# Nanobody substitutions against a Microbacteriaceae acylphosphatase

Target, a Microbacteriaceae acylphosphatase: MIRRHVLVSGHVQGVGYRYLARKHADRLGIAGWVRNLPDGRVEAEIEGEDAAVETMLRRLEAGPPGSRVTGLEVAERPLAEPAEGAARFQILR

Starting nanobody, numbered sequentially along the chain: DVQLVESGGGLVQPGGSLRLSCAASGFTFGIDFMGWFRQAPGKEREFIGAIDWEDSDTYYAVSEKGRFTISRDNSKNTLYLQMNSLRPEDTAVYYCAAYVIRDDGYYLSVDEYWGQGTLVTVSS

Predicted starting complex, target first:
Amino acid sequence: MIRRHVLVSGHVQGVGYRYLARKHADRLGIAGWVRNLPDGRVEAEIEGEDAAVETMLRRLEAGPPGSRVTGLEVAERPLAEPAEGAARFQILR
Amino acid sequence: DVQLVESGGGLVQPGGSLRLSCAASGFTFGIDFMGWFRQAPGKEREFIGAIDWEDSDTYYAVSEKGRFTISRDNSKNTLYLQMNSLRPEDTAVYYCAAYVIRDDGYYLSVDEYWGQGTLVTVSS
Repeated sequence: MIRRHVLVSGHVQGVGYRYLARKHADRLGIAGWVRNLPDGRVEAEIEGEDAAVETMLRRLEAGPPGSRVTGLEVAERPLAEPAEGAARFQILR
Repeated sequence: DVQLVESGGGLVQPGGSLRLSCAASGFTFGIDFMGWFRQAPGKEREFIGAIDWEDSDTYYAVSEKGRFTISRDNSKNTLYLQMNSLRPEDTAVYYCAAYVIRDDGYYLSVDEYWGQGTLVTVSS
């Protein structure tokens, strides 16, 4: 189990990025969240089994049809508190 | 050979409607997404929206919400774009695209396939 903080740069807002991120996360069993930032980037935190998180990072770097990802900044994070359990990957406002 | 063929373009009056079709053939592997793009003269290609080929979920560029609808025909491997309330600024060549995601655990590739485009002209 690992958790990562991700900042995605490029043409990544208004193109279904967050929706597709949720679909990938649900298919991979990844917890966390994704949101649009005011500066045009997408921000996410992803948590799951090591191999699943690595796959999720590759999917985030590829992006959906219509996007153009120009950068992916990844940092380690502590695992989320267990009291947040049952929550699925969320699209935040 | 893989082939995407758009059809249904043409001349339409402002306020009118048009339905574009994209027939996909020659795919011996699963398509992950199909989508619509357009390119007006002198502009960069613009994303309209896409459909997940597995579950038929659709998503759209924010600017196109409400006037355009993407759908598919499960029996014909065909993608549609319904365009309503057309305006002169919708004049463009419209392209269909298909995306195939390959992931072997080390390496991810996305293969893109594009149609030749169909011209839509919105004018009196």

All complexes described here are computer models, and every outcome is a prediction drawn from them rather than a measurement.

## Tyr59Gln and Tyr99Ile

The Tyr59Gln, Tyr99Ile mutant comes out behind its parent, the starting nanobody, in the prediction. In the parent, Tyr59 in CDR2 lies against target Val15, Gly16, Tyr19 and Pro64, while Tyr99 in CDR3 rests on target Pro65. Flat aromatic rings generally suit glycine and proline surfaces, so losing both may be the cost. The mutant cannot be placed reliably on the target, leaving its contacts unknown.

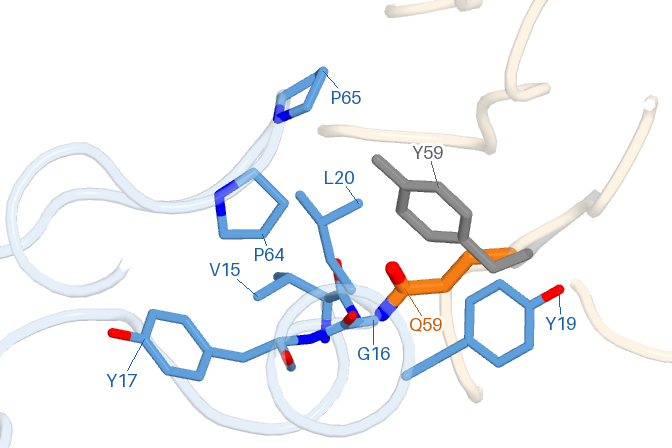
Tyr59Gln overlaid on the parent's pose near target Val15, Tyr19 and Pro64, with the old side chain gray, the new one orange and target residues blue. In every panel, a dashed line is a polar contact in that particular model; only those that persist from model to model count as bonds in the text.

## Phe33Ile, Glu54Val and Tyr59Phe

Combining Phe33Ile, Glu54Val and Tyr59Phe is computed to be unfavorable. The parent's Phe33, in CDR1, contacts target Leu20 and Pro65, and its Glu54, in CDR2, forms a salt bridge with target Arg27. The mutant gives up a ring, a charge and a hydroxyl at once, and with no dependable model of its complex, their effects cannot be separated.

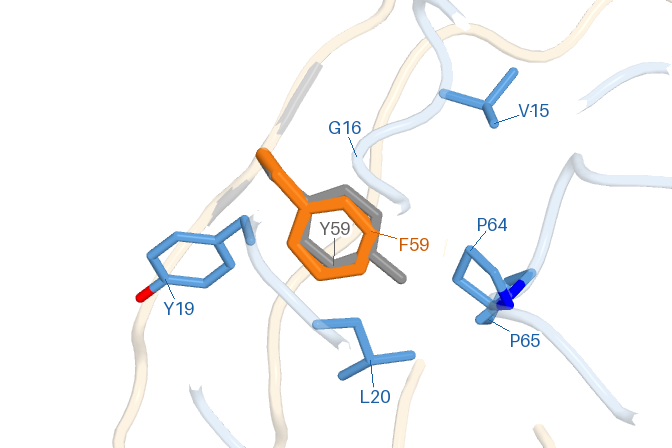
Tyr59Phe overlaid on the parent's pose, beside target Val15, Gly16, Tyr19 and Pro64.

## Asp57Asn, Tyr99Ser and Leu108Asp

Together, Asp57Asn, Tyr99Ser and Leu108Asp are expected to hurt. Binder Asp57, in CDR2, lies against and hydrogen-bonds to target Tyr19 and pairs with target Lys23. Binder Leu108, in CDR3, leans on target Arg58 and Arg59. The mutant's placement is uncertain, but asparagine cannot keep the salt bridge, serine offers little surface to target Pro65, and aspartate is a poor replacement for leucine's nonpolar packing.

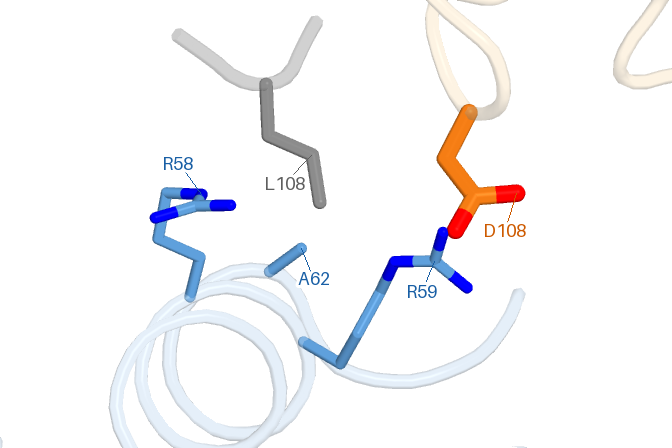
Leu108Asp overlaid on the parent's pose, with target Arg58, Arg59 and Ala62.

## Tyr106Gln, Ser109Thr and Glu112Arg

The CDR3 substitutions Tyr106Gln, Ser109Thr and Glu112Arg are predicted to be helpful, and this mutant becomes the parent. Binder residue 106 only grazes target Arg58 before and after, and residue 109 has no lasting contact in either form. The new Arg112 brushes target Ser67, where the glutamate had no steady partner. Such marginal contacts do not explain the gain.

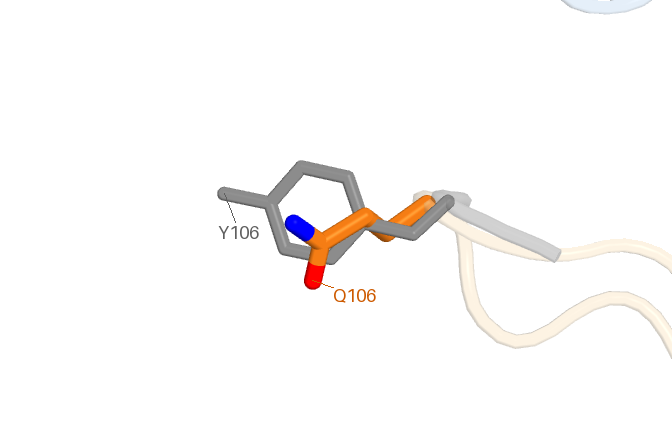
Tyr106Gln, with no target residue near enough to draw.

## Ser56Gly and Tyr107Thr

Adding Ser56Gly in CDR2 and Tyr107Thr in CDR3 is favored by the calculation, and both are carried forward. Neither position holds a contact with the target before or after, but binder Tyr59 gains a hydrogen bond to the backbone of target Pro65. The benefit may therefore be indirect, perhaps through how the loops settle, and could come from either substitution.

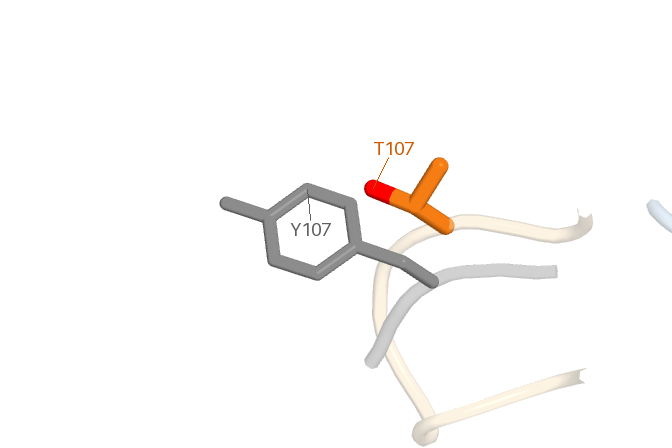
Tyr107Thr, with no target residue within drawing range.

## Asp103Gly

On its own, Asp103Gly is computed to be strongly unfavorable. In the parent, this CDR3 aspartate sits against target Arg58 and forms a salt bridge with it, whereas glycine makes no stable contact. The nanobody shifts and its Gly105 loses a backbone hydrogen bond to the same arginine, although its Tyr59 picks up target Gly16. The aspartate probably anchors CDR3 to this target helix, and glycine's flexibility may add to the loss.

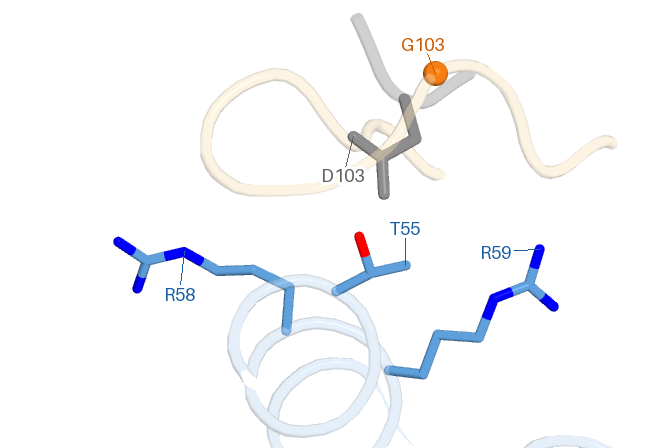
Asp103Gly beside target Thr55, Arg58 and Arg59.

## Gly56Ser, Thr109Ser and Arg112Glu

Restoring three starting residues with Gly56Ser, Thr109Ser and Arg112Glu is disfavored by the calculation. None of these positions engages the target steadily in parent or mutant. Elsewhere, the hydrogen bonds from binder Tyr59 to target Pro65 and from binder Gly105 to target Arg58 disappear, as does the contact of binder Ala50 with that proline. Binder Phe37 and Tyr59 gain contacts with target Pro65 and Gly16, respectively, which apparently do not compensate. Residues outside the interface seem able to tune those within it.

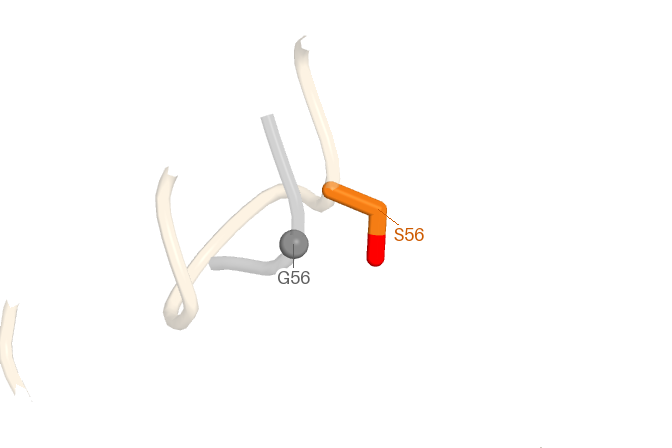
Gly56Ser, with no target residue close enough to show.

## Gln106Pro, Thr107Arg and Arg112Leu

The Gln106Pro, Thr107Arg, Arg112Leu mutant comes out far behind in the prediction. Of these CDR3 positions, only Gln106 reaches the target in the parent, skimming Arg58, and the mutant has no reliable binding geometry. Lost contacts do not account for the result. Proline might distort the loop, or the added arginine might be repelled by the target's own.

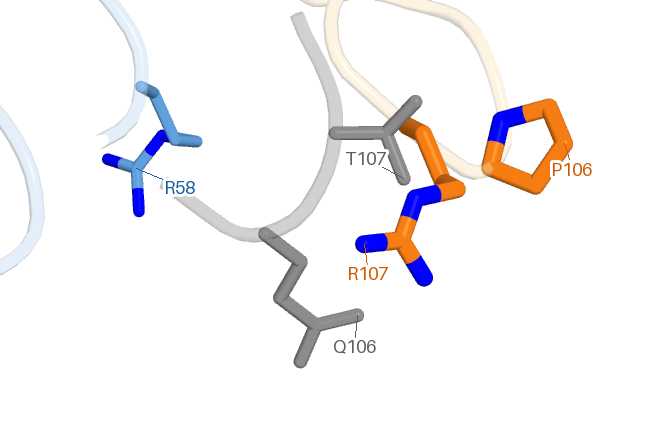
Gln106Pro and Thr107Arg overlaid on the parent's pose, with target Arg58.

## Asp57Asn and Tyr59Met

Pairing Asp57Asn with Tyr59Met in CDR2 is predicted to be very harmful. Asparagine keeps none of the aspartate's interactions with target Tyr19 and Lys23. Methionine meets only target Gly16, where tyrosine covered target Val15, Pro64 and Pro65 and hydrogen-bonded to the Pro65 backbone. Binder Tyr99 now bonds to that backbone, but binder Asp52 and Asp55 lose their salt bridges to target Arg27, suggesting that the disturbance spreads along CDR2.

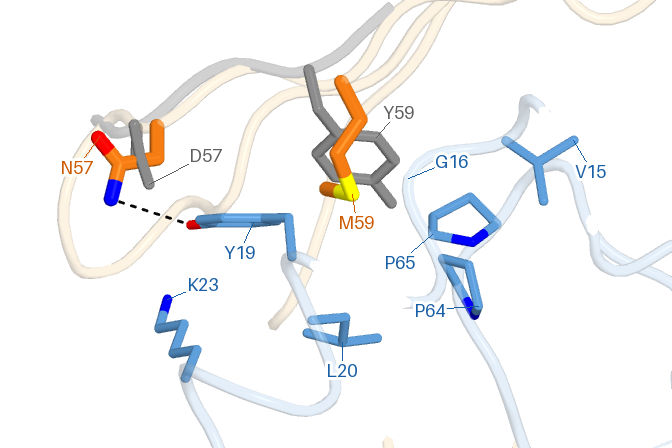
Tyr59Met and Asp57Asn among target Val15, Gly16, Tyr19, Lys23 and Pro65.

## Phe33Leu, Ile101Leu and Asp103Gly

The combination of Phe33Leu, Ile101Leu and Asp103Gly is expected to hurt considerably. It removes the ring that meets target Leu20 and Pro65 and the charge that pairs with target Arg58, while binder Ile101 in CDR3 has only a glancing contact with target Arg59 to lose. No trustworthy complex emerges. Asp103Gly is already costly alone, so little can be concluded about either leucine.

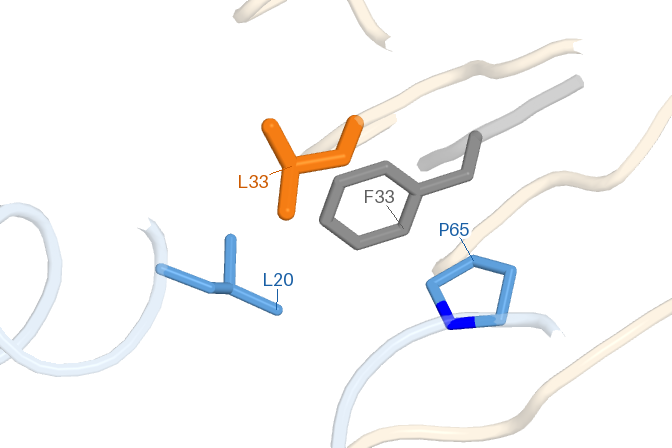
Phe33Leu with target Leu20 and Pro65.

## Asp57Met and Tyr99Leu

Asp57Met with Tyr99Leu is strongly disfavored by the calculation. Methionine cannot reproduce the aspartate's salt bridge to target Lys23 and is a weak hydrogen-bond partner for target Tyr19. Leucine remains hydrophobic but presents no flat face to target Pro65. These explanations rest on the parent's contacts, since the mutant's position is unresolved.

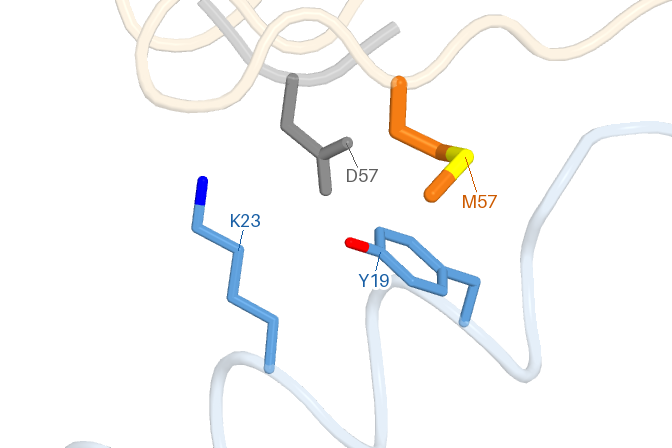
Asp57Met next to target Tyr19 and Lys23.

## Asp57Asn and Leu108Gly

The mutant carrying Asp57Asn and Leu108Gly is computed to be highly unfavorable. Binder Asn57 just brushes target Tyr19, without the hydrogen bond or the bridge to target Lys23, and binder Gly108 hardly reaches target Arg58 and Arg59. The nanobody moves and its salt bridges are reshuffled: target Arg27 loses binder Asp52 and gains Asp32, while target Lys23 loses binder Asp55 and gains Glu54. The new pairings do not appear to make up for weakening both CDR2 and CDR3.

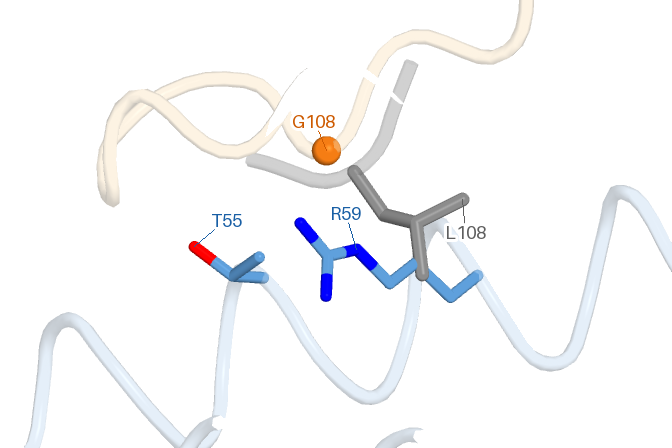
Leu108Gly near target Thr55 and Arg59, with the parent overlaid on the mutant's pose.

## Asp55Tyr and Leu108Trp

With Asp55Tyr and Leu108Trp, the nanobody comes out well behind the parent in the prediction. Binder Asp55 bridges to target Lys23 and Arg27, whereas tyrosine only grazes target Asp26 and Arg88. Tryptophan still lies on target Arg58 and Arg59, but the binder shifts. Its Asp57 loses the polar links to target Tyr19 and Lys23, and its Gly105 loses the hydrogen bond to target Arg58. The missing charge, the added bulk or both could be responsible.

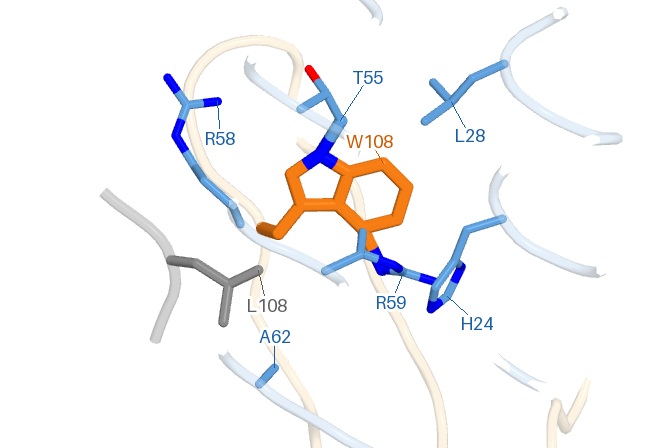
Leu108Trp among target His24, Leu28, Arg58 and Arg59.

## Asp55Val and Asp103Tyr

Asp55Val plus Asp103Tyr is predicted to be severely harmful. Valine has no lasting contact, and tyrosine leaves target Arg58 to lie on target Arg27 and Leu28. In the altered pose, binder Asp32 pairs with target Lys23 and Arg27, but binder Phe33, Phe47 and Ala50 all part from target Pro65. Removing acidic anchors from both loops plausibly lets the nanobody slide off its nonpolar contacts too.

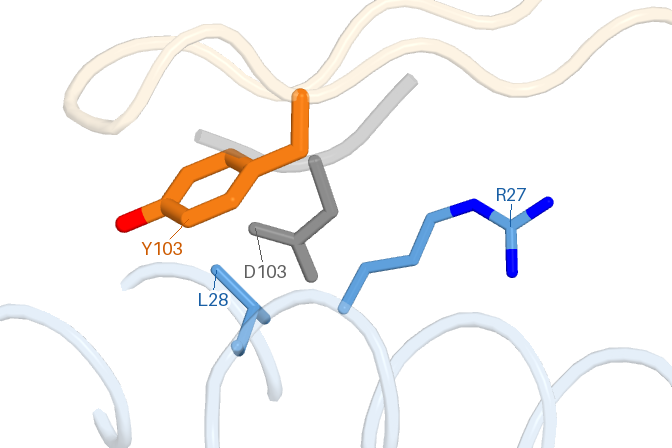
Asp103Tyr near target Arg27 and Leu28, with the parent overlaid on the mutant's pose.

## Phe33Tyr

The single substitution Phe33Tyr is expected to help, and it joins the parent. Tyrosine preserves this CDR1 ring's contacts with target Leu20 and Pro65, and binder Tyr59 adds a contact with target Gly16. No hydrogen bond to the target appears for the new hydroxyl, so the gain may reflect a subtle adjustment in packing.

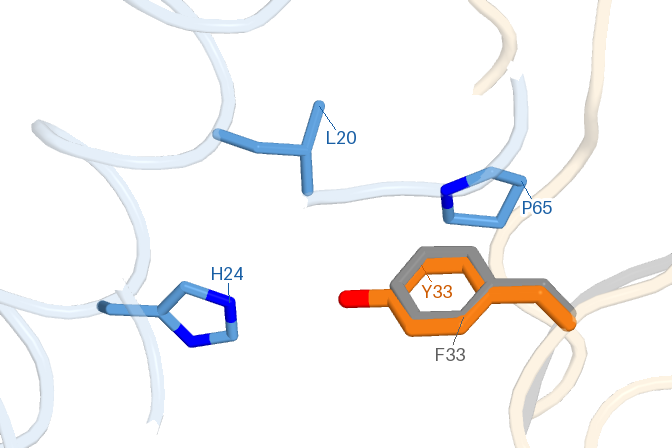
Phe33Tyr with target Leu20, His24 and Pro65.

## Asp52Ala

Asp52Ala alone is heavily disfavored by the calculation. This CDR2 aspartate forms salt bridges with target Lys23 and Arg27, which lie a helical turn apart, and alanine holds no contact at all. Binder Asp55 and Asp57 are still present, so the neighboring acids apparently cannot stand in for a carboxylate at this spot.

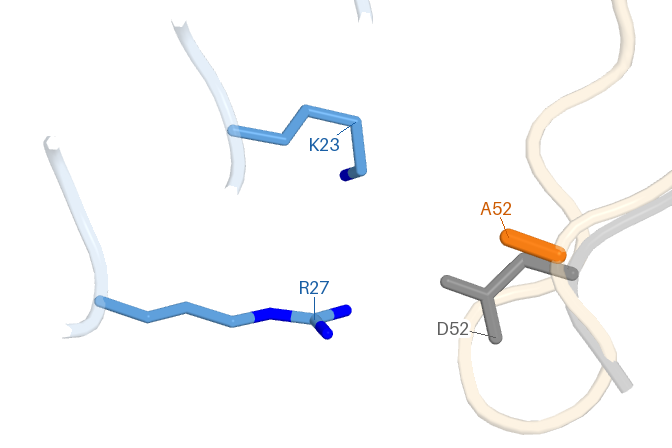
Asp52Ala beside target Lys23 and Arg27.

## Tyr33Ile, Asp55Gln and Thr107Trp

Introducing Tyr33Ile, Asp55Gln and Thr107Trp is computed to be very unfavorable. Isoleucine removes the ring from target Leu20 and Pro65, and glutamine lacks the charge that pairs with target Lys23 and Arg27. Tryptophan adds bulk where threonine lightly touches target Arg58. Any of these may contribute, as the mutant cannot be positioned with confidence.

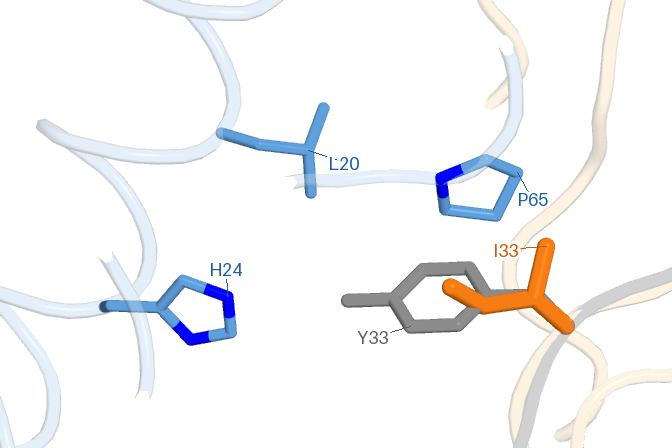
Tyr33Ile overlaid on the parent's pose, with target Leu20, His24 and Pro65.

## Tyr33Val and Tyr59Asn

The Tyr33Val, Tyr59Asn mutant comes out far behind in the prediction. In the parent, both tyrosines press against target Leu20 and Pro65. Binder Tyr59 also covers target Val15 and Gly16 and hydrogen-bonds to the proline's backbone. The smaller replacements probably cannot span this surface, though there is no reliable complex to confirm it.

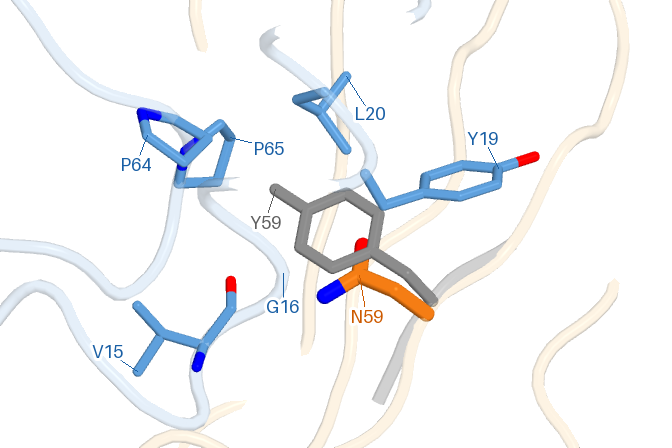
Tyr59Asn overlaid on the parent's pose, near target Val15, Gly16, Leu20 and Pro65.

## The resulting design and what the target wants

The best design carries Phe33Tyr, Ser56Gly, Tyr106Gln, Tyr107Thr, Ser109Thr and Glu112Arg. It comes out far ahead of the starting nanobody in the prediction, and its interface is modeled with moderate confidence.

Final sequence: DVQLVESGGGLVQPGGSLRLSCAASGFTFGIDYMGWFRQAPGKEREFIGAIDWEDGDTYYAVSEKGRFTISRDNSKNTLYLQMNSLRPEDTAVYYCAAYVIRDDGQTLTVDRYWGQGTLVTVSS

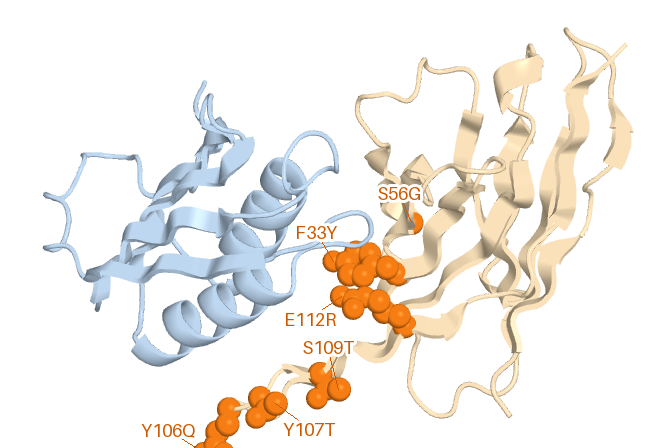
The whole final complex, with the target pale blue, the binder pale orange and side chains that differ from the start as orange spheres.

The predictions favor an aromatic surface around target Pro65. Binder Tyr33, Phe47, Tyr59 and Tyr99 provide it, helped by Ala50, while framework Phe37 meets target Gly66 and framework Val62 shares a backbone hydrogen bond with target Gly14. Tyrosine is preferred to phenylalanine at binder position 33, and at 59 it supplies both packing and a hydrogen bond. Every mutant lacking a ring at 33, 59 or 99 falls behind, although each carries more than one substitution.

Against the target's basic helices, the predictions favor aspartates: binder Asp52 and Asp55 for target Lys23 and Arg27, binder Asp57 for target Tyr19 and Lys23, and binder Asp103 for target Arg58. The evidence is clearest at 52 and 103, where single substitutions isolate the loss. Binder Gly105 adds a backbone hydrogen bond to target Arg58, and a medium-sized nonpolar residue, binder Leu108, appears to suit target Arg58 and Arg59.

The changes to avoid, by these calculations, are neutralizing the aspartates, replacing the rings with nonaromatic side chains and, less certainly, making residue 108 tiny, bulky or charged. The predicted gains come from a conservative ring change and from loop positions with little or no target contact, though substitutions at those loop positions can also be costly.